Scientist: The target is the nicotinamide-nucleotide amidohydrolase PncC from a Chlamydiota bacterium: MSQQEKIHQLLIEKRKTLAIAESCSGGHLAAKFTSIPDASKYFLGSMITYSNALKEKVLSVSKETLRVSGAASRETADEMLIGLMKISDADFGIAVTGIAGPSGGTKEKPIGTVFIAVGAKNKKPHIIECHFEGDRASIMEASCQKALEEFSYLIQD

The starting antibody Fv is: VH: EVQLVQSGAEVKKPGSSVKVSCKASGGSFSRFANNWVRQAPGQGLEWMGGIVLAYGSINYAQKFQGRVTITADESTSTAYMELSSLRSEDTAVYFCARPRSPASDYLEIWGQGTMVTVSS VL: QSVLTQPPSASGTPGLRVTISCSGSSSRIGRNPINWYQHLPGTAPKLLIHSNKKRRSGVPDRFSGSKSGTSASLAISGLQSEDEADYYCAAYRYSSSIWVFGGGTKLTVL

Backbone model:
């Protein structure tokens, strides 16, 4: 049984909702859930804030955070989740932002640097810094799998 | 440098309440976790609860549920911890603590501590 | 169940190395970063290590942290008499939004 299938069963059982904020994962994380029949019982949707402008306008990520820490940062993942939870009123949320490549990496944040925030309504999120290897598609898929894994731990705990 | 300054020592009778303040210097207050940790004589560190205004998050340790109330006033950058129905075993030093960065998950900045003595 | 277990005491010889262990009762401790605090009675606790192994600015490099699976360790090399203190591991449990502190280890420098 896949991680998303386990999460699906738990969220239905708990009668809790989920919303997602995506950047480098490009909607692939949301697709893990919508591929399962009856996902509408818990899944509110995904906000694919790919550009900094949409992170600001849709999720209220601050210009200062984007300027100082960059889109691929612990701070941006945190604010993406905060904004997501305010707009969606979901019980749980997942936010993903990072550098899938083949360009955009730096010495300090090489390609494959991804930040994942998982959290519950009105609670401080858990933010995970990841360093994946491989091409763009591999990094995007690894980001989704890690997000599902960390979220699964959150809701089972 | 960010500092947490707590209110002074208190002596209380059993059955009464105590309210300890913790004023932060500098910065945005609402996104910081403001936590309370105590140490009774001969005991270890014990987390009591915490508040983060920006998340609407107030959480208490099970041991103190129903007796502890944590509040915060962003306009004065001050957090408060009130412990009611005091007992002699509540005699302890009470610390406030918070992270240095809003996104951090560790208690880097600590107040000086407030001694609360509960005796008749 | 989210208990962090430390030995109640440890001792070491000046100039040598000592380690203090911290273990969790569940596999989820492997997911939660471990922080280490030094506490001298009469003072506030002092953060030494966060995120399993990252030293706080100003902490001597003779203090180091590590984590493997559900077990974490604080190591102090070049032990000095002023290192005699209580040491606590701690972790944040995200599902319940609580802090968990270990019971503490009293380090004696002989």
């Amino acid at each position: 049984m896949s991680q998303q299938e386990k999460i699906h069963q738990l969220l239905i059982e708990k009668r809790k909702t989920l919303a997602i904020a995506e950047s480098c994962s490009g909607g692939h994380l949301a697709a893990k859930f919508t591929s399962i029949p009856d996902a509408s019982k818990y899944f509110l949707g995904s906000m694919i804030t790919y550009s900094n402008a949409l992170k600001e306008k849709v999720l209220s990520v601050s210009k200062e955070t984007l300027r100082v820490s960059g889109a691929a940062s612990r701070e941006t993942a945190d604010e993406m989740l905060i904004g997501l939870m305010k707009i969606s009123d979901a019980d749980f949320g997942i936010a993903v932002t990072g550098i899938a490549g083949p360009s955009g990496g730096t010495k300090e944040k090489p390609i494959g640097t991804v930040f994942i925030a998982v959290g519950a309504k009105n609670k401080k999120p858990h933010i995970i810094e990841c360093h994946f290897e491989g091409d763009r598609a591999s990094i995007m898929e690894a980001s989704c799998q890690k997000a599902l894994e960390e979220f699964s731990y959150l809701i089972q705990d | 440098e960010v500092q947490l300054v707590q209110s002074g020592a208190e002596v209380k009778k059993p059955g009464s309440s105590v309210k300890v303040s913790c004023k932060a210097s500098g910065g945005s207050f609402s996104r910081f976790a403001n936590n309370w940790v105590r140490q009774a004589p001969g005991q270890g560190l014990e987390w009591m609860g915490g508040i983060v205004l920006a998340y609407g998050s107030i959480n208490y340790a099970q041991k103190f549920q129903g007796r502890v109330t944590i509040t915060a006033d962003e306009s004065t950058s001050t957090a408060y911890m009130e412990l009611s129905s005091l007992r002699s075993e509540d005699t302890a030093v009470y610390f406030c603590a918070r992270p240095r960065s809003p996104a951090s998950d560790y208690l880097e900045i600590w107040g000086q501590g407030t001694m609360v003595t509960v005796s008749s | 169940q989210s208990v962090l277990t430390q030995p109640p005491s440890a001792s070491g010889t000046p100039g040598l190395r000592v380690t203090i262990s911290c273990s969790g009762s569940s596999s989820r401790i492997g997911r939660n970063p471990i922080n280490w605090y030094q506490h001298l009675p009469g003072t506030a606790p002092k953060l030494l290590i966060h995120s399993n192994k990252k030293r706080r600015s100003g902490v001597p490099d003779r203090f180091s942290g590590s984590k493997s699976g559900t077990s974490a360790s604080l190591a102090i090399s070049g032990l000095q008499s002023e290192d005699e203190a209580d040491y606590y591991c701690a972790a944040y449990r995200y599902s319940s939004s609580i802090w968990v502190f270990g019971g503490g280890t009293k380090l004696t420098v002989l």

Colleague: All the structures and binding changes we discuss are computed predictions, not experimental observations.

Scientist: The first design combines H:Y55K in CDR-H2 with L:R28W in CDR-L1. H: and L: mark the binder's heavy and light chains, each numbered sequentially, and target residues have no prefix. How does it fare?

Colleague: It is a far poorer predicted binder than the start. H:Y55 hydrogen-bonds to D78 and lies against I82, K123, K124 and P125, while L:R28 forms a salt bridge with D157. The mutant cannot be placed reliably. Losing either interaction could matter, as could putting lysine beside the target's lysines.

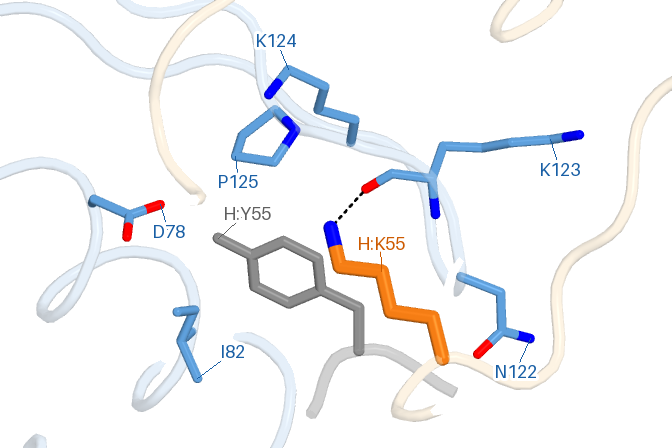
H:Y55K near target D78, I82 and N122 to P125, with the old side chain gray, the new one orange and target residues blue. Here and below, any dashes link polar atoms that lie close in one sampled model; the text counts only contacts that most of the models share.

Scientist: What about H:G56D, next along CDR-H2?

Colleague: That is predicted to be neutral. Glycine and aspartate both only graze N122, so the added charge seems to find no partner. The starting design stays.

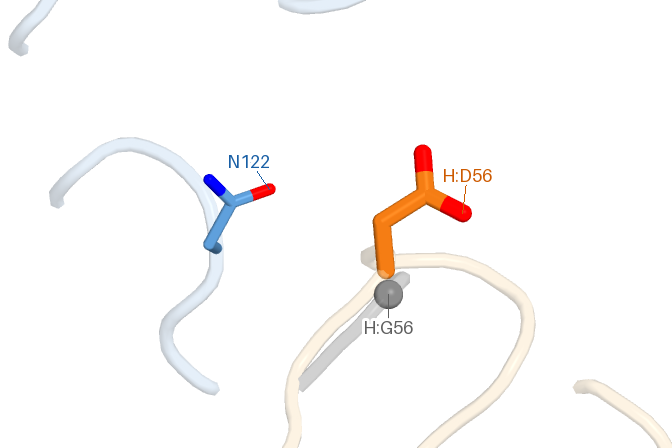
H:G56D beside target N122.

Scientist: And H:A103D in CDR-H3?

Colleague: Predicted binding is about the same, so it is not kept. Alanine rests against R74, and aspartate adds a salt bridge to it but also approaches E75. Attraction and repulsion may cancel.

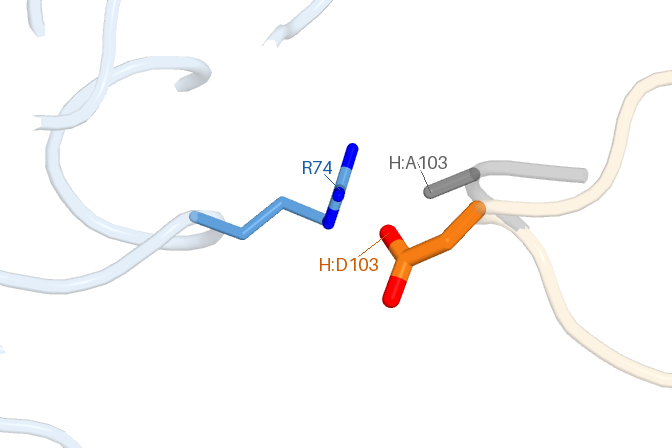
H:A103D beside target R74, with the old binder laid onto the new pose.

Scientist: What does L:Y94T do in CDR-L3?

Colleague: It is predicted to be deleterious. Tyrosine lies across target P125 and H126. Threonine hydrogen-bonds to H126 but loses P125, which suggests that the bond cannot replace the larger side chain's coverage.

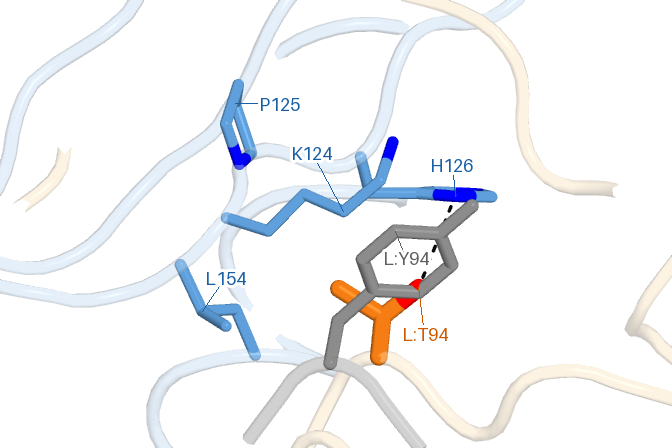
L:Y94T with target K124, P125, H126 and L154.

Scientist: Next comes H:P99D in CDR-H3 with L:I98V in CDR-L3.

Colleague: This is a better predicted binder and becomes the best design so far. H:P99 has no lasting target contact, whereas aspartate forms a salt bridge with K124. CDR-H2 also gains contacts with K123 and K124. Neither residue at L:98 engages the target steadily, so the new charge pair is a plausible explanation, though the mutations are not separated.

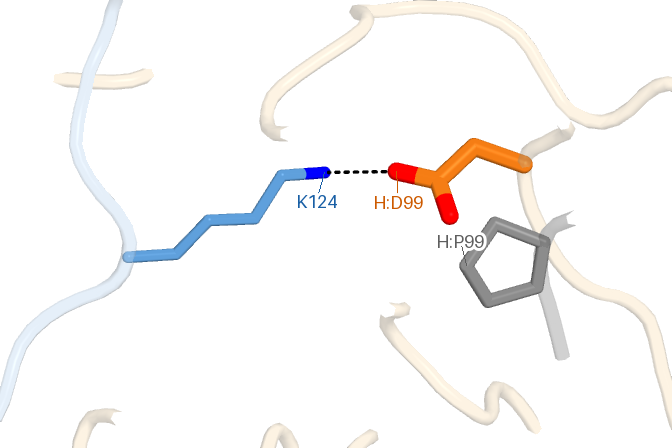
H:P99D with target K124.

Scientist: On that background, how do H:V52Y and H:G56N do in CDR-H2?

Colleague: Together they are predicted to be beneficial, and both carry forward. Tyrosine sits against K124 as valine does, while asparagine hydrogen-bonds to N122, which glycine only brushes. H:Y55 gains contact with L81 and a bond to the D78 backbone. These gains may outweigh the loss of the salt bridges from H:D99 to K124 and from L:R93 to D157.

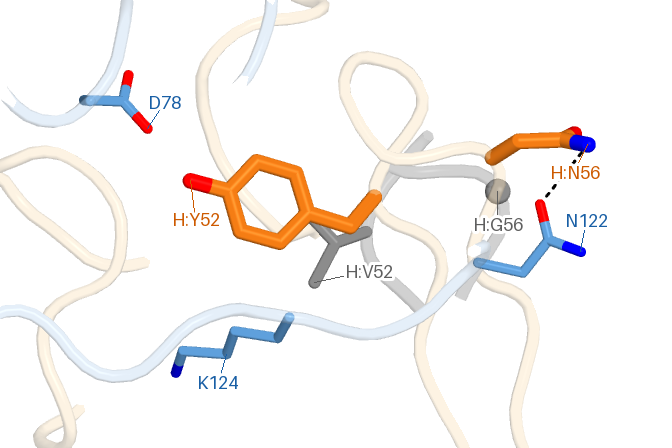
H:V52Y and H:G56N with target D78, N122 and K124.

Scientist: What if that tyrosine changes again, with H:Y52Q?

Colleague: The result is a poorer predicted binder than the best design so far. Glutamine hardly reaches K124, and although the H:D99 salt bridge returns, it does not make up the difference. The long hydrocarbon stem of lysine probably suits a more hydrophobic neighbor.

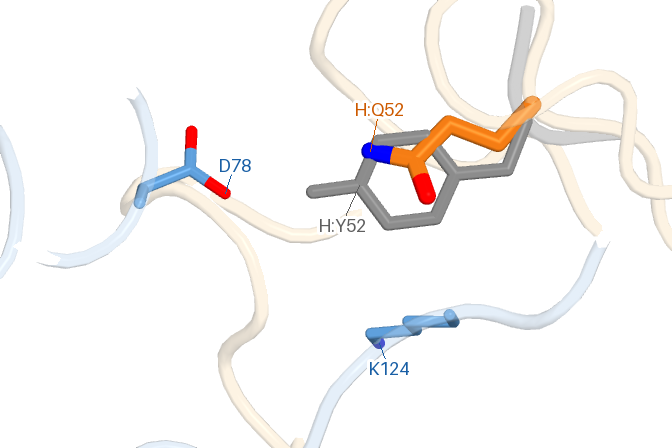
H:Y52Q with target D78 and K124.

Scientist: How about L:Y94R with L:W99L, both in CDR-L3?

Colleague: The pair is predicted to be neutral and is not adopted. Arginine keeps tyrosine's contact with target H126 and adds a hydrogen bond, while neither residue at L:99 has a stable contact. A long side chain may substitute for the ring better than short threonine does, though the second mutation clouds the comparison.

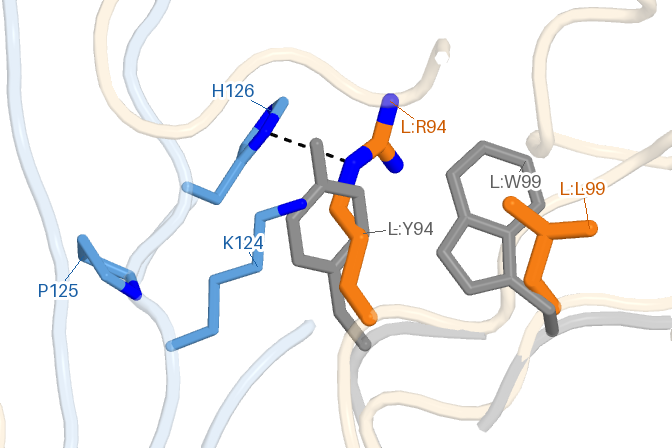
L:Y94R and L:W99L with target K124, P125 and H126.

Scientist: What happens on restoring valine with H:Y52V?

Colleague: There is little predicted change, and tyrosine stays. Both residues lie against K124, which fits a preference for hydrophobic contact without requiring a ring. It also suggests that H:G56N supplies most of the earlier pair's gain.

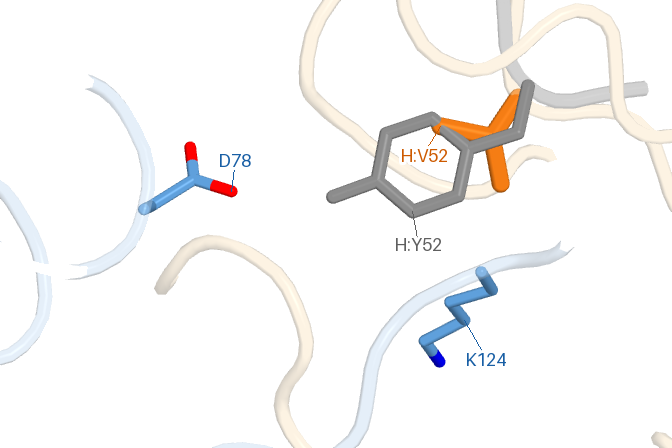
H:Y52V with target D78 and K124.

Scientist: And L:R31A in CDR-L1?

Colleague: That mutation is predicted to be deleterious. Arginine lies against Y153 on a target helix, and alanine loses the contact. It is probably too short to reach the ring.

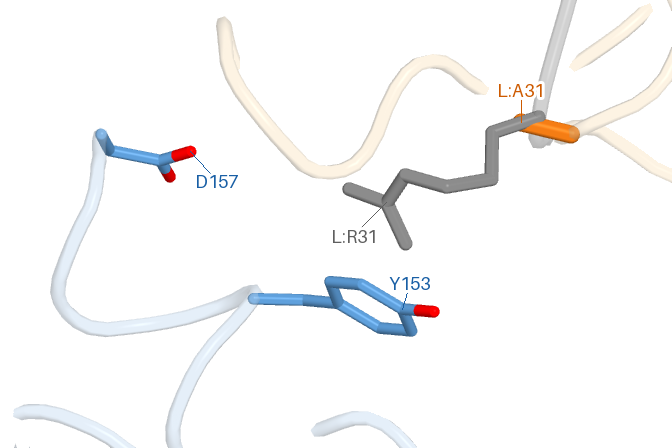
L:R31A with target Y153 and D157.

Scientist: What about H:A103P in CDR-H3 with L:Y94F in CDR-L3?

Colleague: They make a poorer predicted binder. Proline keeps alanine's backbone bond to R74 and its contact with P125, but trades I127 for D78 and K124. Phenylalanine still meets target H126. The backbone bonds from H:P102 to R74 and from L:S95 to K123 disappear, so proline may be reshaping the loop, but either mutation could be responsible.

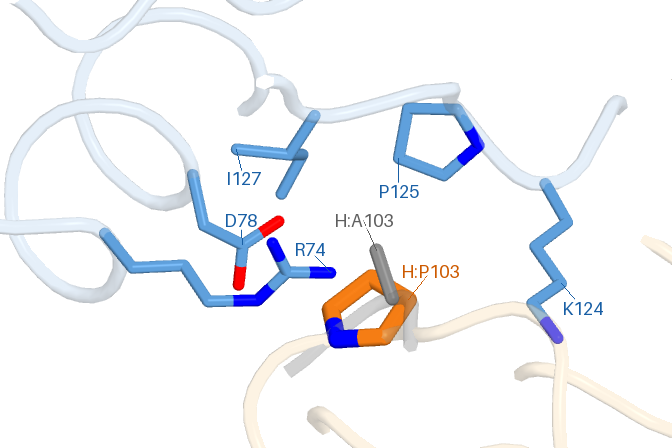
H:A103P with target R74, D78, K124, P125 and I127.

Scientist: What does removing just a hydroxyl do, with H:Y55F?

Colleague: It is predicted to be deleterious. Phenylalanine still nestles against L81, I82 and P125, and even adds M85, K123 and a backbone bond with N122. However, tyrosine's hydrogen bonds to the side chain and backbone of D78 are gone. This site appears to need a polar tip on the ring.

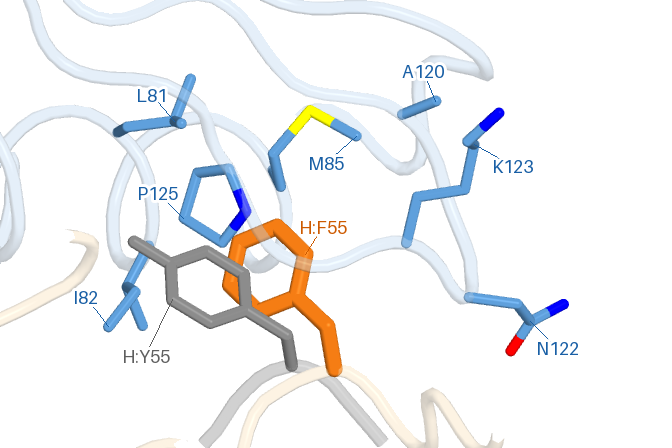
H:Y55F with target L81, I82, M85, N122, K123 and P125.

Scientist: Staying in CDR-H2, how does H:S57R fare?

Colleague: It gives a far poorer predicted binder, with no dependable model of the complex. Serine hydrogen-bonds to the N122 backbone and sits against K123. Arginine may be too bulky there, and it would bring positive charge to a loop already carrying K123 and K124.

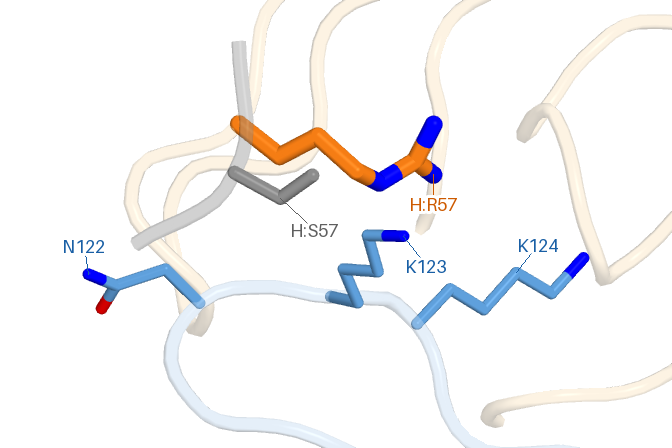
H:S57R with target N122, K123 and K124.

Scientist: Now H:S28N in CDR-H1 with H:S104M in CDR-H3?

Colleague: This design is predicted to be neutral, so neither mutation is kept. H:28 has no consistent target contact before or after. Methionine retains serine's backbone bond to K124 and reaches R74, without a net benefit for the pair.

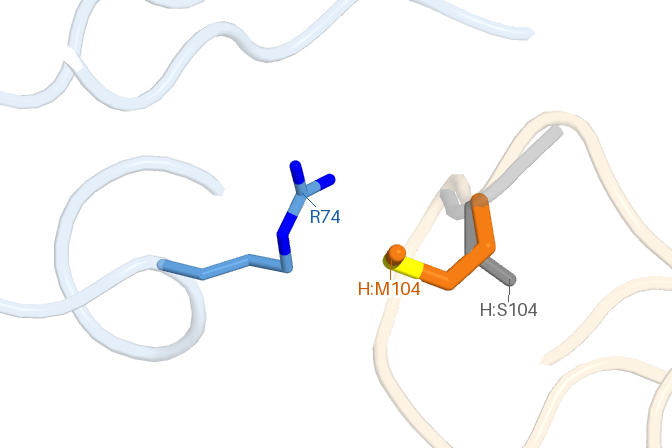
H:S104M with target R74.

Scientist: And H:S104L on its own?

Colleague: Leucine is predicted to be beneficial, making this the best design so far. Its only clear contact is the same backbone bond to K124, so direct contacts do not explain the gain. It may act through its neighbors: H:P102 gains a backbone bond to K124, H:A103 meets D78, and H:Y55 regains K124 while losing L81 and its bond to the D78 backbone.

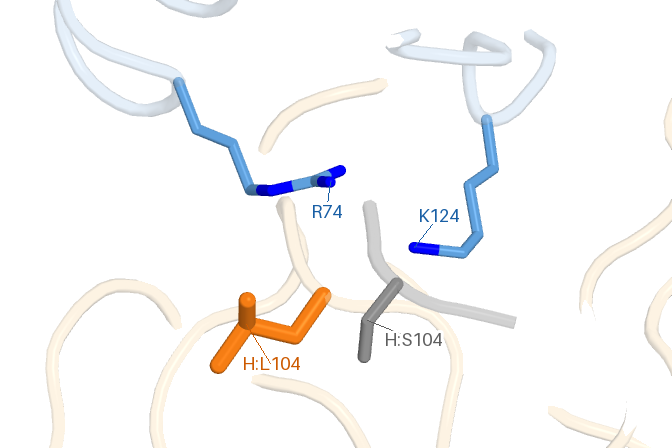
H:S104L with target R74 and K124.

Scientist: What about H:L104S together with L:N32T in CDR-L1?

Colleague: Predicted binding is poorer. Serine keeps the backbone bond to K124, and threonine loses asparagine's faint contact with target H126. Undoing the leucine gain could account for the drop, so the effect of L:N32T remains uncertain.

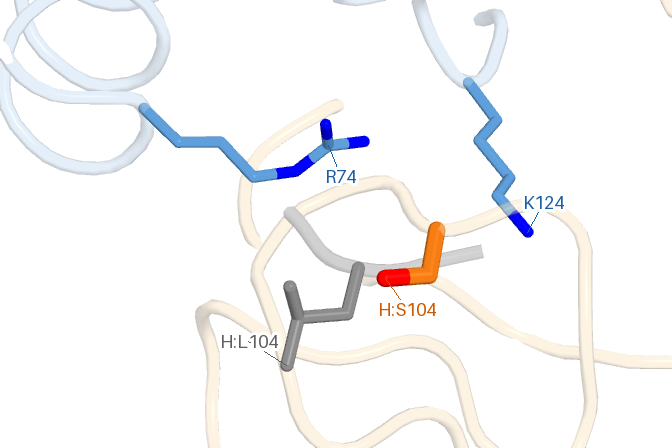
H:L104S with target R74 and K124.

Scientist: Which design is best overall?

Colleague: The one carrying H:V52Y, H:G56N, H:P99D, H:S104L and L:I98V. It is a far better predicted binder than the start, and its interface is modelled with confidence. Its sequence is: VH: EVQLVQSGAEVKKPGSSVKVSCKASGGSFSRFANNWVRQAPGQGLEWMGGIYLAYNSINYAQKFQGRVTITADESTSTAYMELSSLRSEDTAVYFCARDRSPALDYLEIWGQGTMVTVSS VL: QSVLTQPPSASGTPGLRVTISCSGSSSRIGRNPINWYQHLPGTAPKLLIHSNKKRRSGVPDRFSGSKSGTSASLAISGLQSEDEADYYCAAYRYSSSVWVFGGGTKLTVL

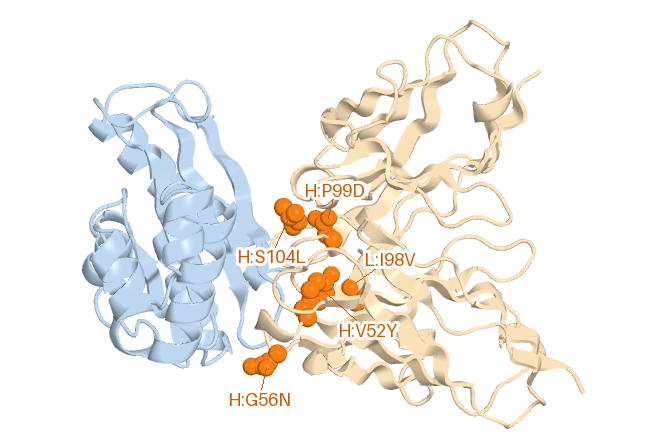
The whole final complex, with the target pale blue, the binder pale orange and side chains that differ from the start as orange spheres.

Scientist: So what does this target want from a binder?

Colleague: The predictions favor surrounding the target loop from N122 to P125, especially K124, while holding the helices beside it. H:55 prefers tyrosine, whose ring covers I82 and P125 while its hydroxyl reaches D78. H:57 suits a small serine that bonds to the N122 backbone, and H:52 suits tyrosine or valine against K124. Leucine is favored at H:104, next to backbone bonds from CDR-H3 to K124. Asparagine at H:56 and aspartate at H:99 accompany predicted gains, although their contacts with N122 and K124 do not persist in the final model.

On the light chain, the predictions favor a large side chain at L:94 against target H126, and arginine at L:31 against Y153. The final model also pairs H:R31 with D78 and E79, and L:R93 with D157, though neither arginine is varied.

They argue against arginine at H:57, glutamine at H:52, removing the H:55 hydroxyl, and shortening L:31 or L:94. An added salt bridge or hydrogen bond is not enough by itself, particularly when it brings a like charge close or comes at the cost of an existing contact.